Researcher: The target is the sulfur reduction protein DsrE from the Terrabacteria group, possibly a single domain of it.
Target sequence: MKTLTMFLTTTPYAYENTHTAIQLARAALDKGYAVNLFASADGVHNFSRDQNPKGLPHASKEFAELMARGLRVELCGTCLNFRGIGADDFLPGAEPSSMKRLFGLMKLSDVFITLGS
Starting minibinder, 74 residues: SRRSEERFETFFFRLVQIVERYFGGRFSERIEEILERFVEGDMTPRELYRELKKQGFSEEDISALLREYEELMQ

Co-folded model of the target and the binder:
């Protein structure tokens, strides 16, 4: 089984990176990959519970569906702290994480992709 | 402060890029341990050079990595 990890640093509604992450995760899950997403910086906002994307795709709903299919989501804990985002503010199943854990994901992954600005 | 937060996030993103460029296909538990020690300040640049040379990295690649890291740290 191959492993894909994505490192996502951009907000869901100002960049195409969220759409790219969603499509890559879906395609990789369809192919039987283990799929991880590590969100850092503004990328943590992709996993906010209270999104109101008027006229745009609902990023948190798309990611929740993918997580139900096995997408594993980790969020940079320092970046959450900088933004005042607590455990009650992001999707269930997404976990606070660290730089050490990201290095572990990079080591385990057959494919590692950065999606940033 | 907002500037400190932006510097951390820029540093983190840049460090991930450097690690992927120089260690992607060779990133092992030993390499991970070496890099963590260096980032945490537990290893001097000279010690990092010696440890990576033991792992089979070329002197050219190690020197380039150290130059990029120094630029990142200003």
């Amino acid at each position: 089984m191959k492993t894909l990890t994505m490192f996502l640093t951009t907000t869901p509604y100002a960049y195409e990176n969220t759409h790219t992450a969603i499509q890559l995760a879906r395609a990789a899950l369809d192919k039987g990959y283990a799929v991880n997403l590590f969100a850092s910086a503004d990328g943590v906002h992709n996993f906010s519970r209270d999104q109101n994307p008027k006229g745009l795709p609902h990023a948190s709903k798309e990611f929740a569906e993918l997580m139900a299919r096995g997408l594993r989501v980790e969020l940079c804990g320092t970046c959450l702290n900088f933004r005042g985002i607590g455990a009650d503010d992001f999707l269930p199943g997404a976990e606070p994480s660290s730089m050490k854990r990201l290095f572990g994901l990079m080591k385990l992954s057959d494919v590692f992709i950065t999606l940033g600005s | 402060s907002r500037r400190s937060e932006e510097r951390f996030e820029t540093f983190f993103f840049r460090l991930v890029q450097i690690v992927e460029r120089y260690f992607g296909g060779r990133f092992s538990e030993r390499i991970e341990e070496i890099l963590e020690r260096f980032v945490e300040g537990d290893m001097t640049p000279r010690e990092l050079y010696r440890e990576l040379k033991k792992q089979g990295f070329s002197e050219e690649d190690i020197s380039a990595l150290l130059r990029e890291y120094e630029e990142l740290m200003q």
The structures and effects discussed here are all computed by a prediction model, not measured, and real binding may differ. The first design combines Q17D in helix 1, S28T in the loop after it and E32H in helix 2. How does it compare with the starting template?

Modeller: It is a large predicted loss, and the template stays as it is. The model no longer places the binder confidently. In the template, the binder's Gln17 has no steady contact and Ser28 only grazes the target's Lys107, while Glu32 packs against Phe103 and forms a salt bridge with Lys107. Losing that negative charge may contribute, but the three mutations are not separated here.

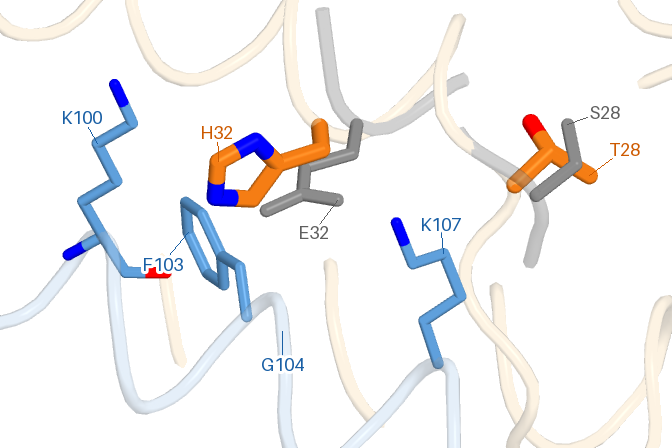
Close-up of E32H and S28T laid onto the earlier design's pose, with old side chains in gray, new ones in orange and the target's Lys100, Phe103, Gly104 and Lys107 in blue. In every panel, a dashed line is a polar contact in that particular model; the text counts only contacts that most of the models share.

Researcher: The next design carries one mutation, E9S, in helix 1. What does the model expect?

Modeller: A large predicted loss again, so the template is unchanged. Glu9 of the binder lies against Ala41, Cys79 and Phe82 of the target and pairs its charge with Arg83. With serine there, no trustworthy pose remains. The likely reason is that serine is short and uncharged, so it cannot form a salt bridge with Arg83.

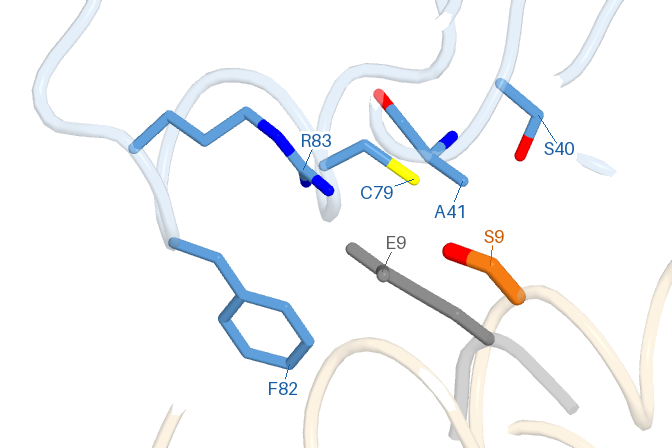
Close-up of E9S, with the target's Ser40, Ala41, Cys79, Phe82 and Arg83.

Researcher: Now F23R, in the loop that follows helix 1. Does it help or hurt?

Modeller: This one is a plain predicted gain, and F23R is carried forward into the template. Phe23 has no lasting contact with the target. Arg23 packs on Phe112, and its side chain hydrogen-bonds to the backbone of the target's Met106, Ser109 and Asp110. Nearby in the interface, the binder's Phe8 also picks up Met99. Arginine probably suits this spot because it is long and polar enough to use exposed backbone groups that phenylalanine cannot hydrogen-bond with.

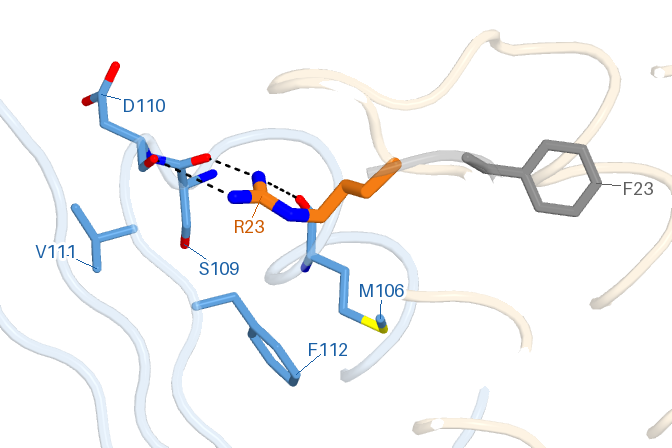
Close-up of F23R, with the target's Met106, Ser109, Asp110, Val111 and Phe112.

Researcher: With Arg23 in the template, the next design adds R26W, a little further along the same loop. What happens?

Modeller: The prediction is a large loss, and the template keeps Arg26. That residue makes no steady contact with the target, yet once tryptophan replaces it the model cannot settle on a pose. The contacts do not explain why.

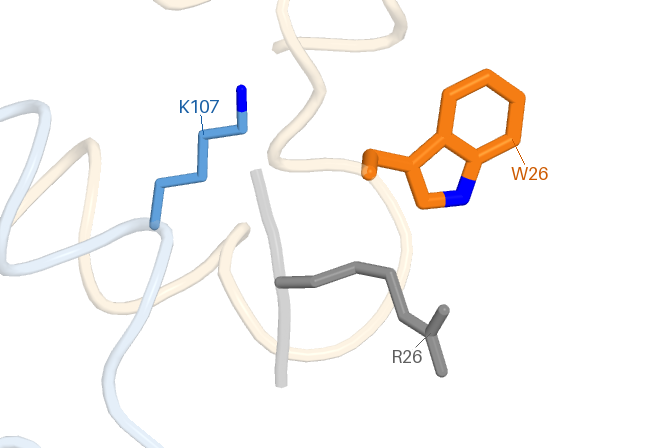
Close-up of R26W laid onto the earlier design's pose, with the target's Lys107.

Researcher: E32S changes helix 2 on its own. Where does that leave the design?

Modeller: With a plain predicted loss, though not a collapse; Glu32 stays. In the template, Glu32 packs on the target's Phe103 and Lys107 and has a salt bridge to Lys107. Ser32 only brushes those two residues, and the binder's Glu9 loses its contact with Cys79. Serine's small size and lack of charge fit the result: it offers Lys107 no ionic partner.

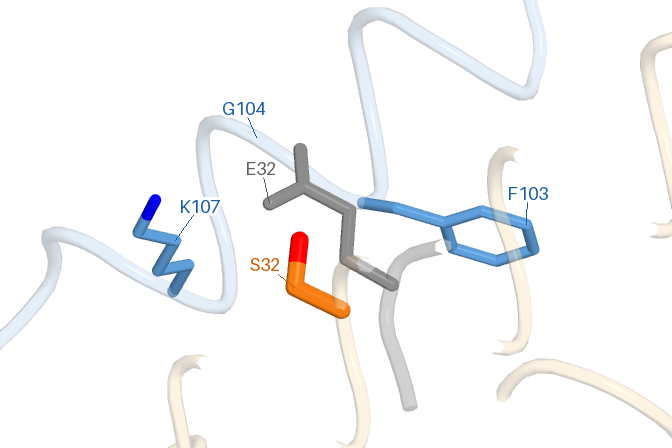
Close-up of E32S, with the target's Phe103, Gly104 and Lys107.

Researcher: The following design keeps E32S and adds F13Y in helix 1 and E36Y in helix 2. How does the trio fare against the template?

Modeller: Badly: a large predicted loss, with no reliable pose, and none of the three is kept. Phe13 of the binder sits among the target's Phe7, Thr9, Thr114 and Gly116; Glu36 packs on Lys100; Glu32 has the contacts just described. E32S is already unfavorable alone, and removing two negative charges near lysines may add to the damage. The share owed to F13Y or E36Y cannot be read from this design.

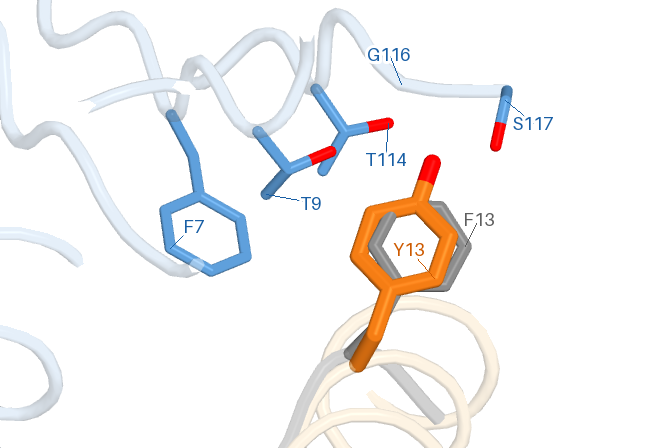
Close-up of F13Y, with the target's Phe7, Thr9, Thr114, Gly116 and Ser117.

Researcher: F27M swaps one hydrophobic residue for another, at the loop position just before helix 2. What is the outcome?

Modeller: A large predicted loss, so Phe27 remains in the template. It packs on the target's Phe103, Met106 and Lys107, and with methionine the placement is no longer confident. Both side chains are hydrophobic, so greasiness alone does not seem to be enough; the flat aromatic ring may be what matters here.

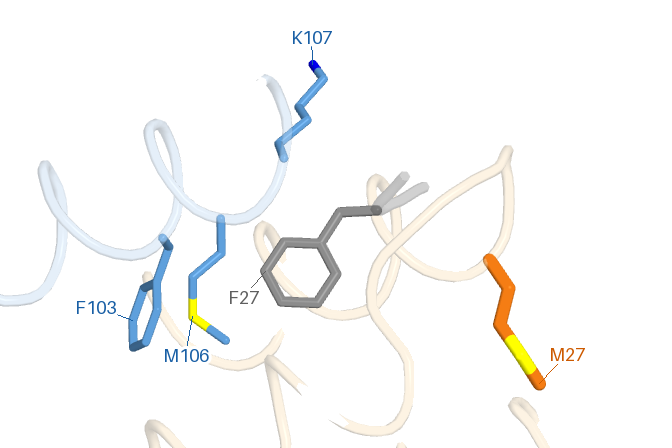
Close-up of F27M laid onto the earlier design's pose, with the target's Phe103, Met106 and Lys107.

Researcher: In helix 1, F8T replaces a large aromatic residue with a small one. How much does that change?

Modeller: Practically nothing in the predicted ranking, and the template keeps Phe8. The contacts do change: Phe8 packs on the target's Thr78, Phe82 and Met99, whereas Thr8 holds nothing steadily. Arg2 of the binder gains Phe82, while Glu9 loses it and Phe12 gives up Phe7 and Phe38. The contact list looks poorer, so it does not explain why the ranking holds.

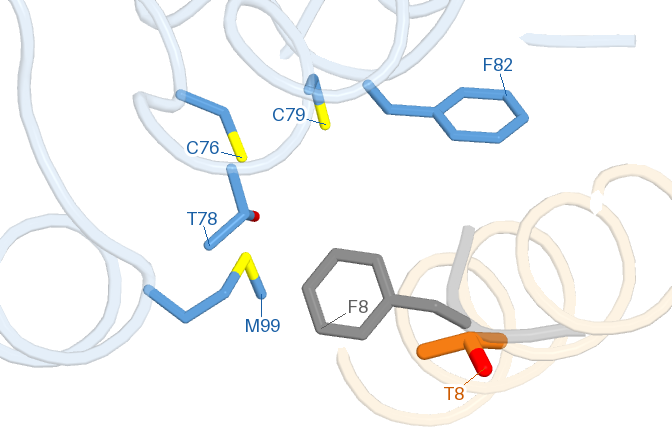
Close-up of F8T, with the target's Cys76, Thr78, Cys79, Phe82 and Met99.

Researcher: Another mutation at that position, F8Y, comes together with R23Q and F27W in the two loop positions. What does the model make of the set?

Modeller: A large predicted loss, with the pose lost and the template unaltered. Phe8 has the contacts just listed, Arg23 hydrogen-bonds to target backbone and packs on Phe112, and Phe27 covers Phe103, Met106 and Lys107. Tryptophan keeps an aromatic group at position 27 but is bulkier, and glutamine lacks arginine's charge. Either change could matter, but the design does not say which mutation is responsible.

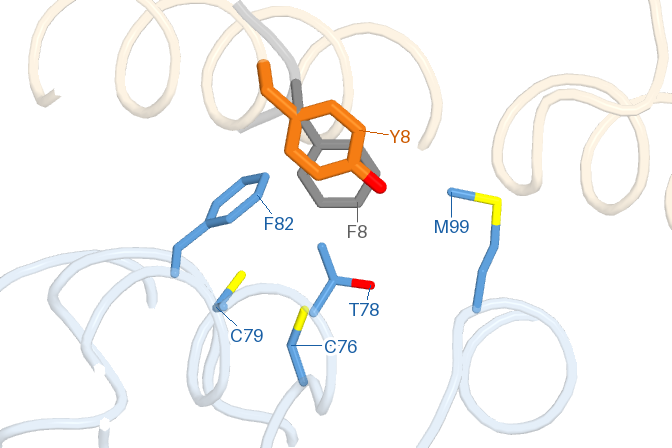
Close-up of F8Y, with the target's Cys76, Thr78, Cys79, Phe82 and Met99.

Researcher: Next come E9S in helix 1 and E29R and L35A in helix 2, all at once. What is the verdict?

Modeller: Another large predicted loss; all three are dropped and no confident pose survives. Glu9 has its salt bridge with the target's Arg83, Glu29 hardly reaches Lys107, and Leu35 packs on Phe103. E9S was just as unfavorable alone in the starting design, so losing that charge pair again is a reasonable suspect. What E29R and L35A add is unknown.

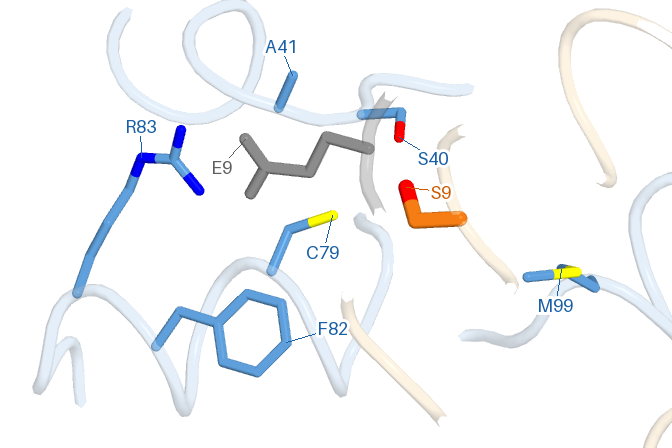
Close-up of E9S laid onto the earlier design's pose, with the target's Ser40, Ala41, Cys79, Phe82, Arg83 and Met99.

Researcher: V16W and E20K in helix 1 are combined with F27H in the loop. Where does this design land?

Modeller: Far below the template, a large predicted loss with no dependable placement. Val16 packs on the target's Phe7 and Phe112, Glu20 on Phe112, and Phe27 on Phe103, Met106 and Lys107. The set puts a much bulkier residue at 16, reverses the charge at 20 and makes 27 more polar. Any of these could disturb the fit, and the design cannot rank them.

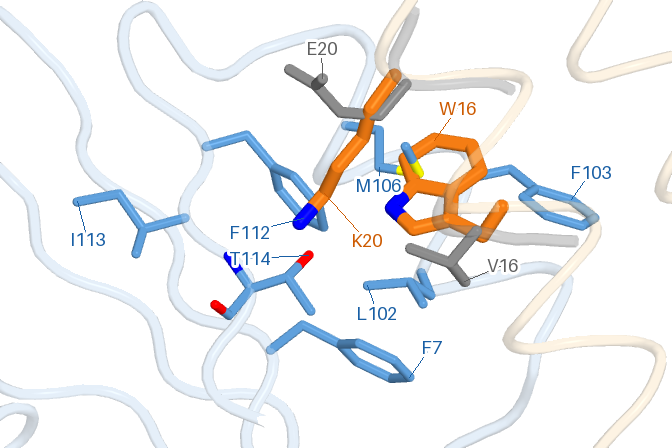
Close-up of V16W and E20K laid onto the earlier design's pose, with the target's Phe7, Leu102, Phe103, Met106, Phe112, Ile113 and Thr114.

Researcher: F12Q puts a polar residue in the middle of helix 1. What does the model predict?

Modeller: A large gain, and F12Q joins F23R in the template. Phe12 packs on the target's Phe7, Phe38, Ser40, Cys76, Met99 and Leu102. Gln12 keeps only Phe7 and Met99 but adds a hydrogen bond to Ser40; elsewhere, Glu20 lets go of Phe112. Fewer contacts therefore accompany a better prediction, perhaps because glutamine can satisfy polar Ser40 while still lying against hydrophobic neighbors.

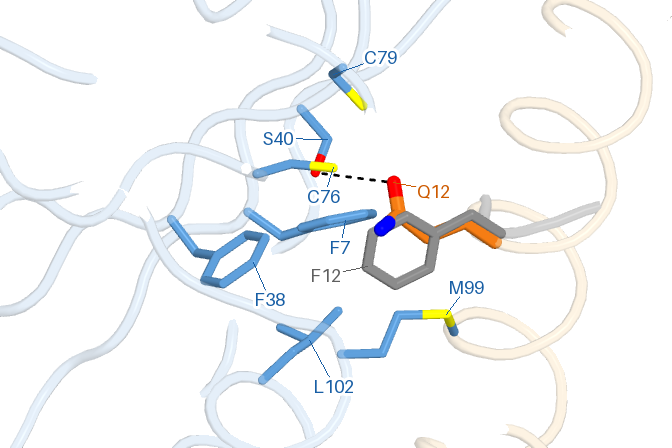
Close-up of F12Q, with the target's Phe7, Phe38, Ser40, Cys76, Cys79, Met99 and Leu102.

Researcher: On this updated template, L35I in helix 2 merely changes the shape of a hydrophobic side chain. Is it tolerated?

Modeller: No, the model gives it a large predicted loss, and Leu35 stays. Both leucine and isoleucine pack on the target's Phe103, so the local contact survives. Glu36 even gains a salt bridge with Lys100, and Val19 and Glu20 pick up Phe103 and Phe112. Against that, Phe13 loses Gly116, and Arg23 loses Phe112 and its hydrogen bond to the backbone of Asp110. These mixed shifts do not clearly account for so large a drop.

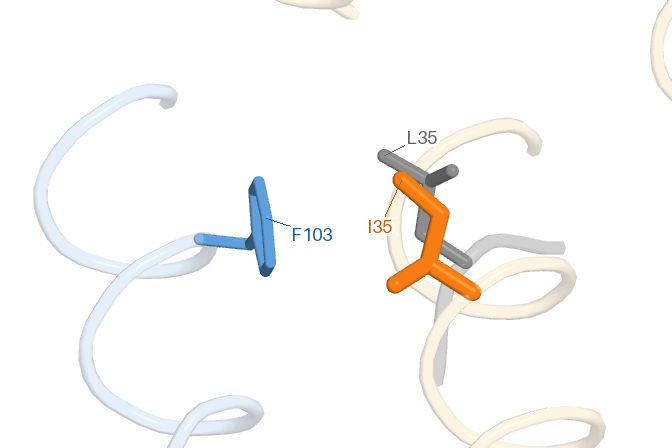
Close-up of L35I, with the target's Phe103.

Researcher: S4L and E5M, near the start of helix 1, are joined by E40D at the end of helix 2. How does this design compare?

Modeller: It shows a plain predicted gain, and all three mutations enter the template. Ser4 has no steady contact, but Leu4 packs on the target's Phe82, as Glu5 did and Met5 still does. Glu40 barely meets Lys100, whereas Asp40 packs on it and forms a salt bridge. Val39 also gains Lys100, and Glu20 regains Phe112. More hydrophobic surface at Phe82 and a charge pair at Lys100 both make sense, but the credit belongs to the set.

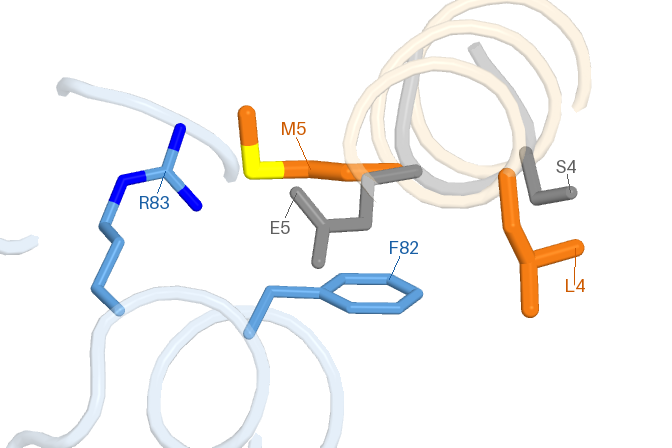
Close-up of E5M and S4L, with the target's Phe82 and Arg83.

Researcher: M5V then trims the new residue at position 5. Any effect?

Modeller: None to speak of: the predicted ranking is about level, and the template keeps Met5. Methionine and valine both pack on the target's Phe82. Since both are hydrophobic, either seems able to do the job.

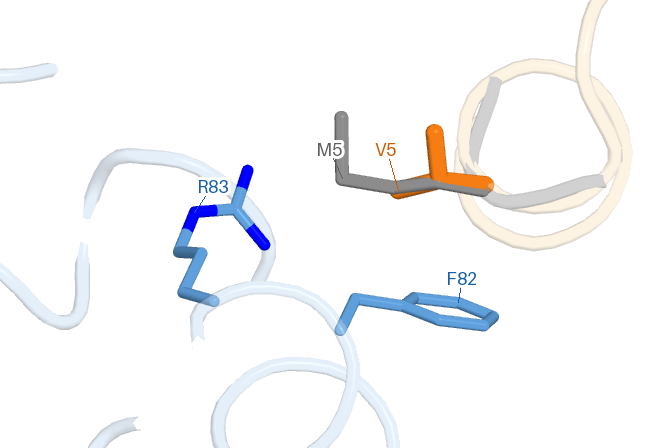
Close-up of M5V, with the target's Phe82 and Arg83.

Researcher: S58K lies in a loop well along the chain from the two helices discussed so far. What does it do?

Modeller: Again the prediction is essentially flat, and Ser58 is retained. Neither serine nor lysine touches the target there, which fits the lack of effect.

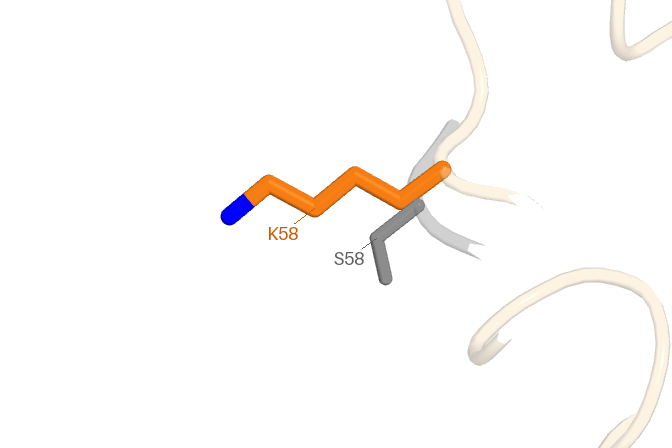
Close-up of S58K, where no target residue is close enough to be drawn.

Researcher: Which design ends up best overall?

Modeller: The one carrying F23R, F12Q, S4L, E5M and E40D, a large predicted gain over the start with a confidently modelled interface.
Final sequence: SRRLMERFETFQFRLVQIVERYRGGRFSERIEEILERFVDGDMTPRELYRELKKQGFSEEDISALLREYEELMQ

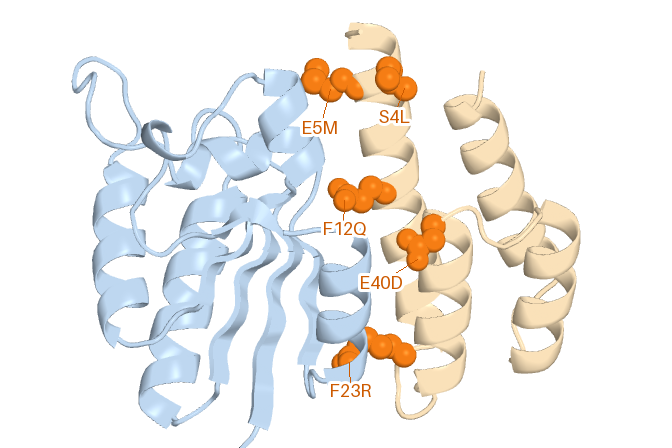
The whole final complex, with the target in pale blue, the binder in pale orange and the side chains that differ from the start as orange spheres.

Researcher: So what does this target want from a binder?

Modeller: The predictions favor two helices and their connecting loop, laid over a hydrophobic surface with basic residues around it. Acidic side chains suit the basic ones: Glu9 for Arg83 and Glu32 for Lys107, where serine alone is unfavorable at either position. Asp40 for Lys100 looks promising, but it was only tested alongside S4L and E5M.

Position 23 favors arginine, which reaches target backbone, and position 12 favors glutamine, which bonds to Ser40 without leaving Phe7 and Met99. At position 27, keep phenylalanine: methionine fails alone in the predictions, and tryptophan and histidine appear only in losing combinations. Leucine is favored at 35 over even isoleucine, for reasons the contacts leave open. Hydrophobic residues at 4 and 5 seem to suit Phe82, with methionine or valine equally acceptable at 5.

Some positions are less certain. Phe8 makes many contacts, yet threonine ranks about the same. Phe13, Val16, Glu20 and Glu36 touch the target, but their replacements were tested only in groups, so keeping them is the cautious choice. What the predictions advise against is removing the acids at 9 and 32, placing tryptophan at 26, and assuming that more hydrophobic contact is always better.